# Mutations in a minibinder against a Burkholderiales HIRAN domain

The site on this HIRAN domain-containing protein from Burkholderiales posed a problem of mixed chemistry. Its strands displayed aromatic and aliphatic side chains among threonines, with charged residues and exposed backbone groups nearby. A binder had to cover the nonpolar surface while compensating any polar groups that it cut off from water.

Target sequence: MEPAAPAVDASIFTLLGGTTIPDRAAIVRAECREGSRVELRRRDASSSHIDVWLECRPRLPLMRAWKMIGHVPEGTAAALLPLADERSTVIAHGTVRTVYAPTGRNEAVVTVEIRPQTQG

Starting minibinder, 88 residues: MSKEKFKENMRLAAEDFKNEQKKVKKVEVKFEGKPLEVEIELKNGKKYVITEENVEELIEEVAKEVGDYDLARQFGKLVGYVVAKELR

Co-folded model of the target and the binder:
Amino acid sequence: MEPAAPAVDASIFTLLGGTTIPDRAAIVRAECREGSRVELRRRDASSSHIDVWLECRPRLPLMRAWKMIGHVPEGTAAALLPLADERSTVIAHGTVRTVYAPTGRNEAVVTVEIRPQTQG
Amino acid sequence: MSKEKFKENMRLAAEDFKNEQKKVKKVEVKFEGKPLEVEIELKNGKKYVITEENVEELIEEVAKEVGDYDLARQFGKLVGYVVAKELR
Repeated sequence: MEPAAPAVDASIFTLLGGTTIPDRAAIVRAECREGSRVELRRRDASSSHIDVWLECRPRLPLMRAWKMIGHVPEGTAAALLPLADERSTVIAHGTVRTVYAPTGRNEAVVTVEIRPQTQG
Repeated sequence: MSKEKFKENMRLAAEDFKNEQKKVKKVEVKFEGKPLEVEIELKNGKKYVITEENVEELIEEVAKEVGDYDLARQFGKLVGYVVAKELR
């Protein structure tokens, strides 16, 4: 029998929605870099929405802050939600692949690579 | 970021846009020694060749056709950003 291909080898790449809202664009501009870590979190237990939280460096080295910067598009959310433990708020982890957040403008474009949680 | 990783990220974004949009048949990113061109082909046969000069106008047409202004506009901004960064 061939080994079952590990589901964890399949990465999902997505554009984030909602990153141009001024509060979020400011966070992206200040904190979001290629390689930054993100967490995908359920908005609530019945939601079809997945919010994306950015790991921001705290001003103090020992403090880490998570700030919401946008959401996963609906089609991608529909693909991810069935793979997640329904008890878990965190759906998946990811890494920022592209960020564009020009100074002086409320424009922010973020793409992330998502690693679905291991089912192993 | 290396140019090859940059190109791969753009190709992945194009595939993501295609997969999110049921009316899109193909999205092709062309880097062949000239400014970035992104070709979007819809299942109804319409084609859009997007460049830095027309991206804001053409992405609005695409958004209208696919019925998803938010994601189409984000994709258009990514295309514009990629072109600007590559030309620097």

All structures and outcomes described here came from computation, and none was measured experimentally.

The starting design met the target mainly through helices 1 and 3. Each variant was compared with the parent sequence, meaning the best design up to that point.

## L71K

Binder Leu71, in helix 3, rested against target Leu15 and Pro73. With lysine in its place, the variant was predicted to bind more weakly, and leucine was kept. No reliable pose emerged, but a charged amine would plausibly be costly to bury against these nonpolar residues.

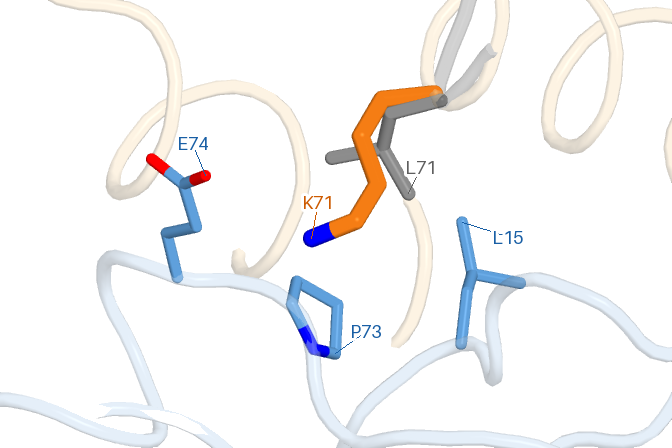
L71K laid onto the parent's pose, with the old side chain in gray, the new one in orange, and target Leu15, Pro73 and Glu74 in blue. Only one of the repeated predictions is pictured each time, with dashes for its possible hydrogen bonds; the text counts only contacts that most of the models share.

## L12I

In helix 1, binder Leu12 lay against target Phe13 and was exchanged for its isomer, isoleucine. The variant ranked worse and was dropped. Its placement on the target was uncertain. Moving the branch closer to the backbone may have spoiled the fit against the aromatic ring.

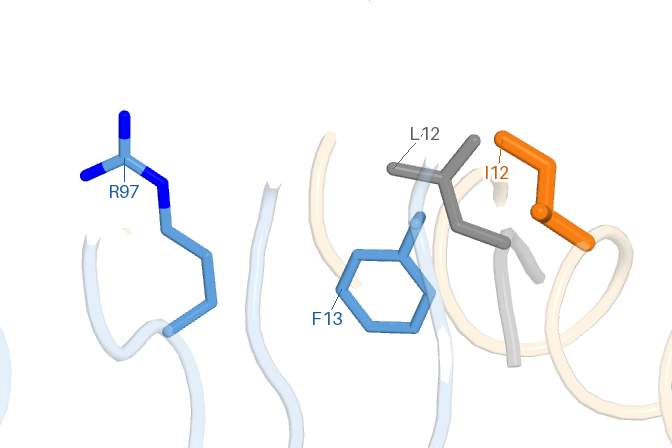
L12I with target Phe13 and Arg97.

## K77L

This mutation put leucine in place of binder Lys77, a helix 3 residue that formed a salt bridge with target Glu107 and contacted target Val109. Predicted affinity was higher, and K77L entered the parent sequence.

Leu77 lay against the same target residues without the salt bridge. Exposed ion pairs often contribute little because water competes for both charges, so nonpolar contact with the valine and the glutamate's carbon chain may have been worth more.

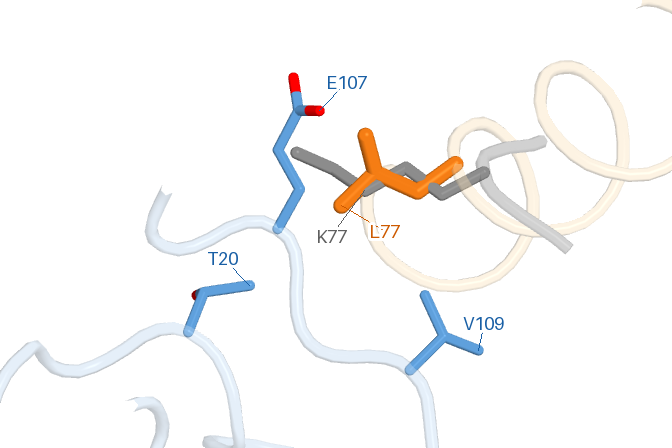
K77L with target Thr20, Glu107 and Val109.

## A13I

Binder Ala13, in helix 1, only grazed target Phe13. Enlarging it to isoleucine was predicted to be severely damaging, so alanine stayed. The variant could not be placed with confidence. A likely explanation was that the helix ran too close to the target to admit a bulky, branched side chain.

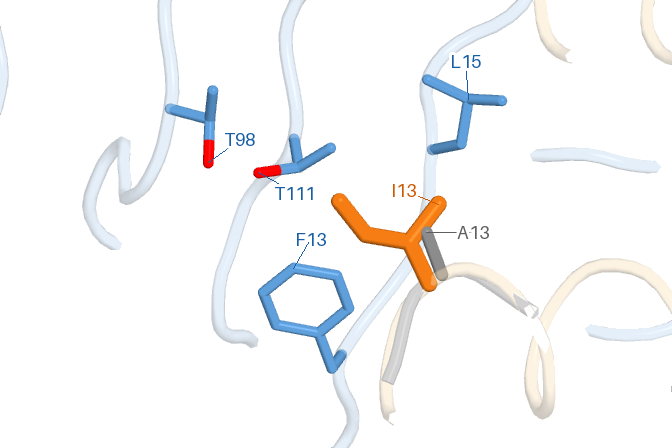
A13I laid onto the parent's pose, with target Phe13, Leu15, Thr98 and Thr111.

## K5M and L71V

Binder Lys5, in helix 1 and marginally in contact with target Arg97, became methionine. At the same time binder Leu71, which covered target Leu15 and Pro73, was shortened to valine. The pair ranked far worse than the parent sequence, and neither mutation was kept.

There was no dependable pose to inspect. Valine may have fallen short of the surface that leucine reached, but its effect could not be separated from the loss of the lysine.

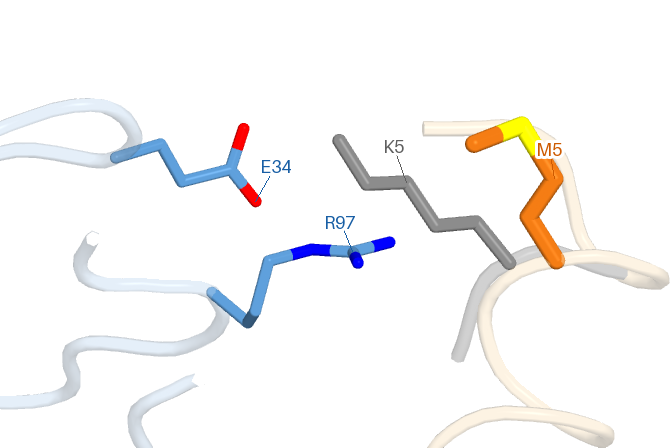
K5M laid onto the parent's pose, with target Glu34 and Arg97.

## F75V

Valine replaced binder Phe75, a helix 3 residue that made only light contact with target Leu15 in the parent. Predicted affinity was much lower, and phenylalanine was retained.

The binding mode was unresolved, and so slight a contact did not explain so large a loss. The ring may have supported the binder's own fold or held neighboring interface residues in position.

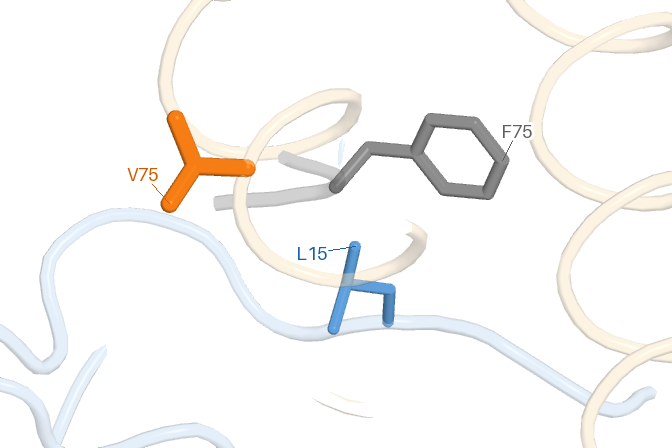
F75V laid onto the parent's pose, beside target Leu15.

## D16L

Binder Asp16, in helix 1, lay against target Thr14 and hydrogen-bonded to the target at Thr14, Thr76 and the backbone of Leu15. The leucine variant was predicted to bind far more tightly and became the parent sequence, now carrying D16L and K77L.

The new leucine settled against target Thr14 and Leu15. Elsewhere, binder Met1 gained contact with target Thr98, and binder Ala13 with target Phe13, while binder Asn9 lost its contact with that ring. Aspartate's hydrogen bonds had probably not repaid the cost of removing water from its charge, whereas leucine could cover the surface without that penalty.

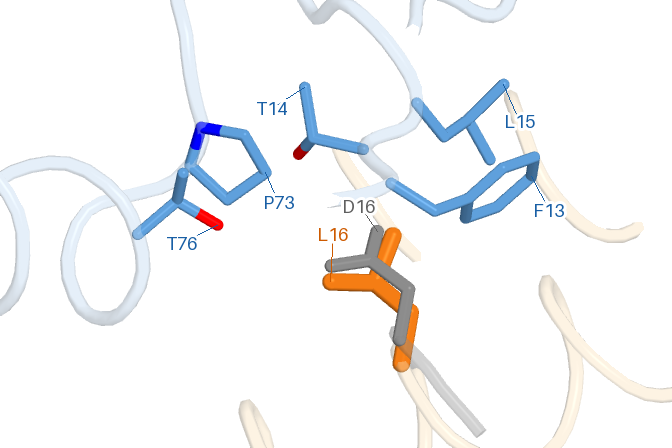
D16L with target Phe13, Thr14, Leu15, Pro73 and Thr76.

## E20L

Binder Glu20, further along helix 1, sat against target Pro73 and Gly75. It hydrogen-bonded to the target backbone at Gly75 and Thr76 and to the Thr76 side chain. With leucine here the design ranked far worse, leaving the parent sequence unchanged.

Leu20 merely brushed target Pro73 and Thr76, and the hydrogen bonds were gone. The carboxylate had probably capped the start of a target helix, where free backbone NH groups favor a negatively charged acceptor. A hydrocarbon side chain could not fill that role.

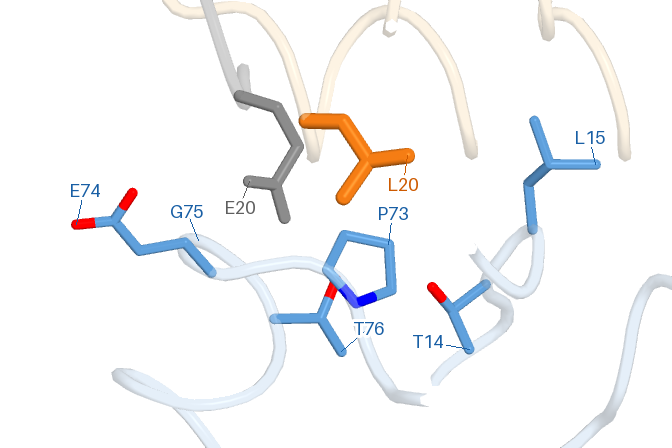
E20L with target Pro73, Glu74, Gly75 and Thr76.

## L16V

The binder's Leu16, in contact with target Thr14 and Leu15, was trimmed to valine. This mutation was predicted to be tolerated, with essentially no change in rank, and the parent sequence kept leucine.

Val16 touched target Phe13 and Thr14, while the contacts of binder Met1 with target Thr98 and binder Ala13 with target Phe13 disappeared. Nonpolar character seemed to matter more at this position than exact shape.

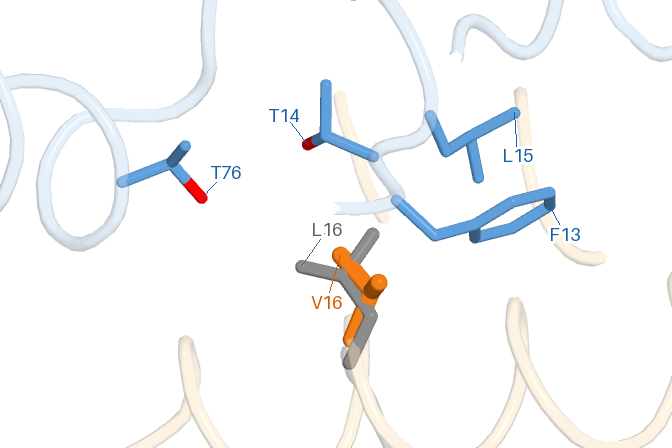
L16V with target Phe13, Thr14, Leu15 and Thr76.

## L78R and Y81V

Both mutations fell in helix 3. Binder Leu78, which lay against target Tyr100 and Val109, became arginine. Binder Tyr81, which contacted target Tyr100, Pro102 and Glu107 and hydrogen-bonded to that glutamate, became valine. The variant was predicted to bind much more weakly and was discarded.

No trustworthy complex was obtained. A charge on a nonpolar patch, the loss of a broad aromatic contact, or both could have been responsible.

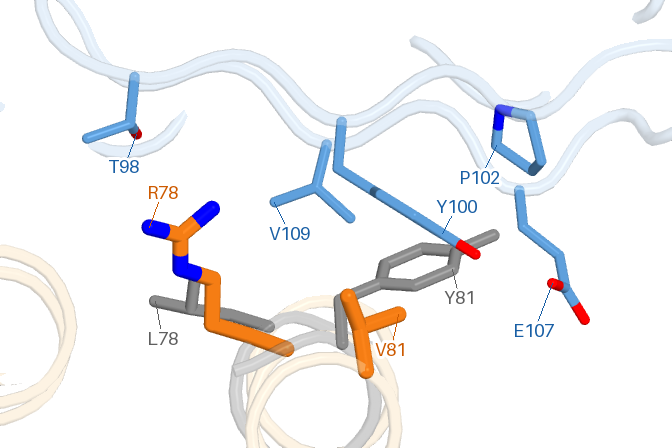
L78R and Y81V with target Thr98, Tyr100, Pro102, Glu107 and Val109.

## F6W and N9D

In helix 1, tryptophan replaced binder Phe6, which had no consistent target contact, and aspartate replaced binder Asn9, which hydrogen-bonded to target Arg97. The combination was predicted to be advantageous, and both mutations joined D16L and K77L in the parent sequence.

Asp9 formed a salt bridge with target Arg97 and hydrogen bonds with target Thr98 and Tyr100, while Trp6 just reached that tyrosine. Binder Lys5 also gained a hydrogen bond to the backbone of target Arg97. The new polar network offered a plausible explanation, although neither mutation was tested alone.

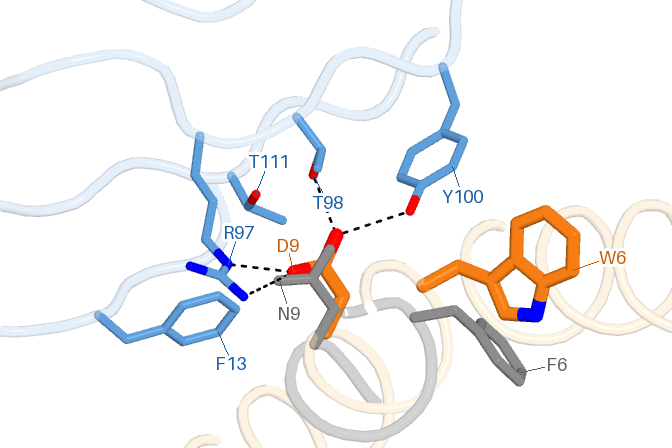
F6W and N9D with target Phe13, Arg97, Thr98, Tyr100 and Thr111.

## E20K and L77F

This variant reversed the charge of binder Glu20, the hydrogen-bond partner of target Gly75 and Thr76. It also put phenylalanine at binder Leu77, beside target Glu107 and Val109. It ranked far worse and was not carried forward.

Its contacts could not be assigned reliably. Lysine could not have accepted the hydrogen bonds that glutamate did, though crowding by the larger ring may also have contributed.

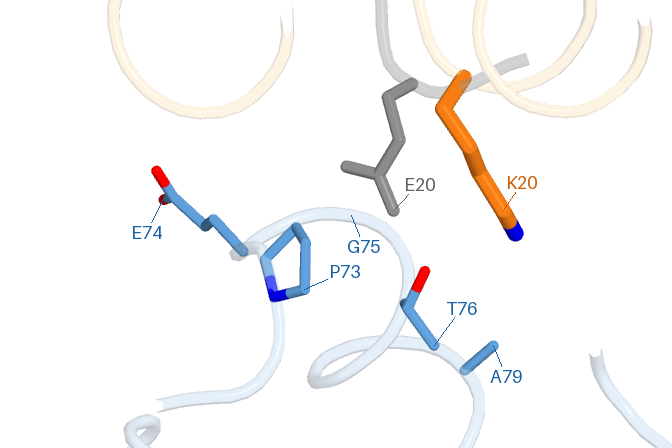
E20K with target Pro73, Glu74, Gly75, Thr76 and Ala79.

## Q74F

Binder Gln74, in helix 3, leaned on target Leu15 and hydrogen-bonded to target Thr19. Phenylalanine at this position gave a much lower predicted affinity, so glutamine remained. The prediction did not settle on a pose. A rigid ring would have forfeited the hydrogen bond and may have crowded the adjacent target loop.

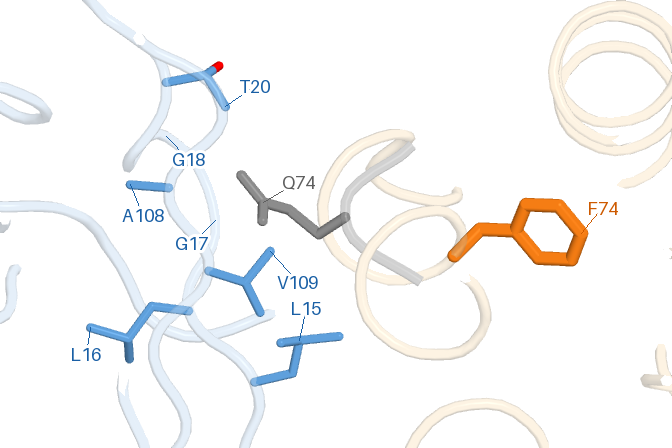
Q74F laid onto the parent's pose, with target Leu15, Leu16, Gly17, Gly18, Thr20 and Val109.

## E20W

Tryptophan was substituted for binder Glu20, which lay over target Pro73 and hydrogen-bonded to target Gly75 and Thr76. The mutation was predicted to be highly damaging and was rejected. Although no clear binding geometry emerged, the result suggested that a large aromatic surface could not stand in for the carboxylate's hydrogen bonds.

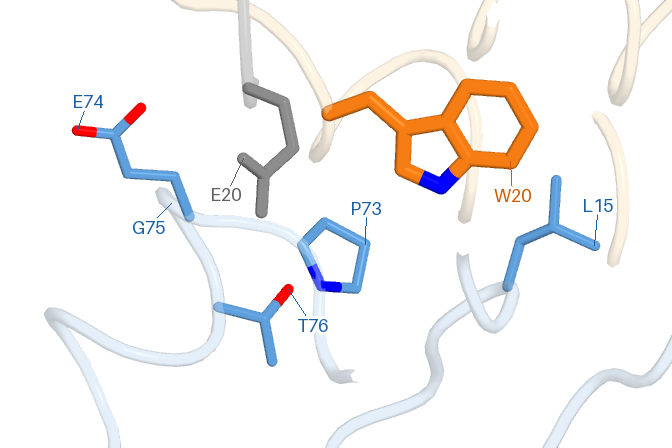
E20W with target Leu15, Pro73, Glu74, Gly75 and Thr76.

## D9M and E20D

Binder Asp9, linked to target Arg97, Thr98 and Tyr100, became methionine, and binder Glu20, linked to target Gly75 and Thr76, was shortened to aspartate. Predicted binding was far weaker, and the parent sequence stood.

The variant's pose was too uncertain to interpret. Methionine could not form the salt bridge, and aspartate, despite keeping the charge at position 20, may have been too short to reach the target backbone. The share due to each mutation was unknown.

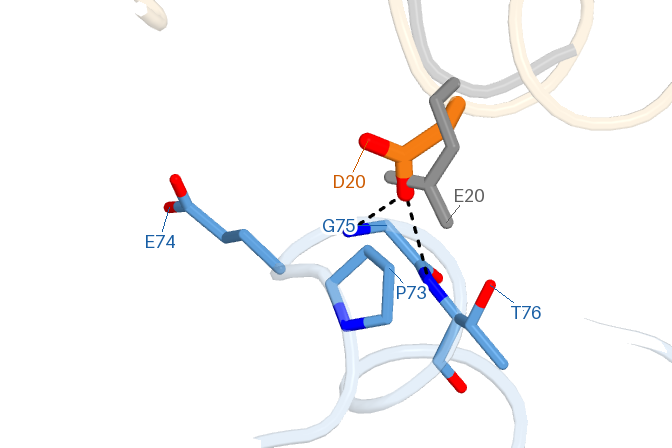
E20D with target Pro73, Glu74, Gly75 and Thr76.

## E8M

Binder Glu8, in helix 1, formed a salt bridge with target Arg97. Changing it to methionine left predicted affinity about the same, and glutamate was kept. Met8 made only glancing contact with the arginine. This salt bridge appeared dispensable, perhaps because binder Asp9 already offered the arginine a countercharge.

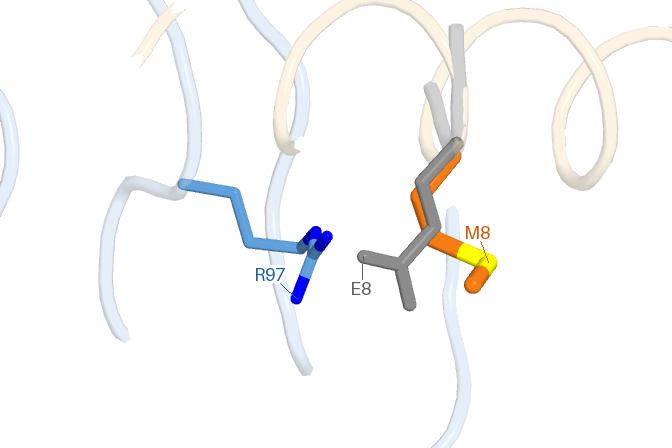
E8M beside target Arg97.

## D9N and L16D

Binder Asp9, the partner of target Arg97, Thr98 and Tyr100, was returned to asparagine, and binder Leu16, which covered target Thr14 and Leu15, was returned to aspartate. Together these mutations ranked far worse, and neither was adopted.

Asn9 lay against target Phe13 instead of making the polar contacts. Asp16 touched target Thr14 and hydrogen-bonded to it and to the backbone of target Leu15. Binder Lys5 lost its salt bridge with target Glu34 and its hydrogen bond to the target Arg97 backbone, and binder Glu8 lost its salt bridge with that arginine. Both the disrupted network and the charge restored at position 16 may have contributed.

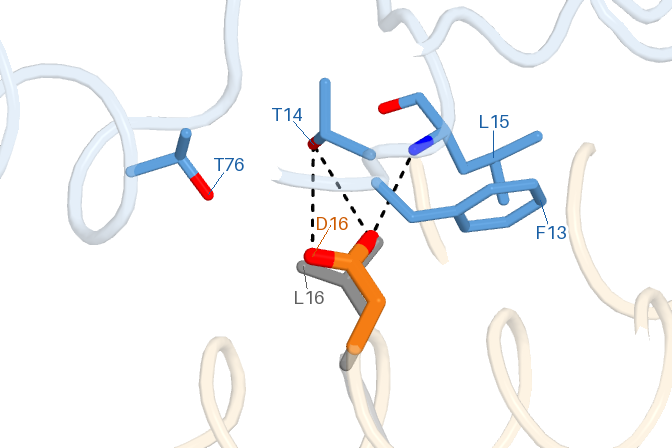
L16D with target Phe13, Thr14, Leu15 and Thr76.

## The final design: F6W, N9D, D16L and K77L

The best design carried F6W, N9D, D16L and K77L. It was predicted to bind far more tightly than the starting design, and its interface was modelled with confidence.

Final sequence: MSKEKWKEDMRLAAELFKNEQKKVKKVEVKFEGKPLEVEIELKNGKKYVITEENVEELIEEVAKEVGDYDLARQFGLLVGYVVAKELR

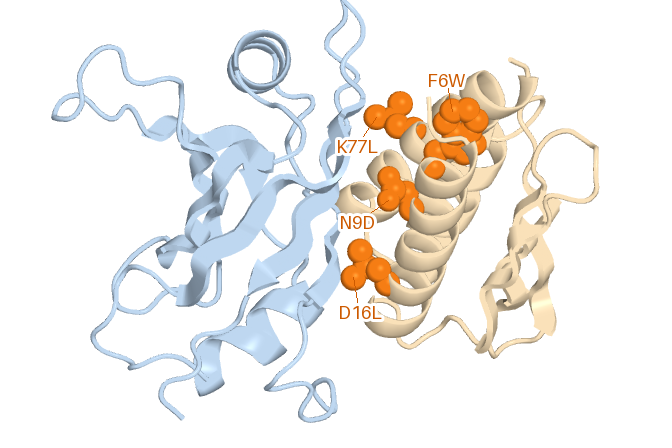
The whole final complex, with the target in pale blue, the binder in pale orange, and the side chains changed by F6W, N9D, D16L and K77L as orange spheres.

## What the predictions favored at this site

The predictions favored nonpolar side chains over the target's strands. Binder position 16, over target Thr14, preferred leucine or valine to aspartate, despite the aspartate's hydrogen bonds. Leucine was also preferred to isoleucine at binder position 12, against target Phe13, and to lysine at positions 71, against target Leu15 and Pro73, and 77, against target Glu107 and Val109. Binder Leu78 and Tyr81 covered the area around target Tyr100, although they were only tested together.

Polar side chains were favored where they had well-placed partners. The clearest case was binder Glu20 at target Gly75 and Thr76, since every variant that replaced it ranked far worse. Binder Gln74, which reached target Thr19, was much preferred to phenylalanine. Binder Asp9, introduced alongside Trp6, engaged target Arg97, Thr98 and Tyr100, while the neighboring acid at binder position 8 appeared optional.

The predictions argued against placing charge on the nonpolar patches or trading the hydrogen bonds of binder Glu20 and Gln74 for hydrophobic bulk. They also disfavored enlarging binder Ala13 or shrinking binder Phe75, where a light target contact did not mean that the position was free to change.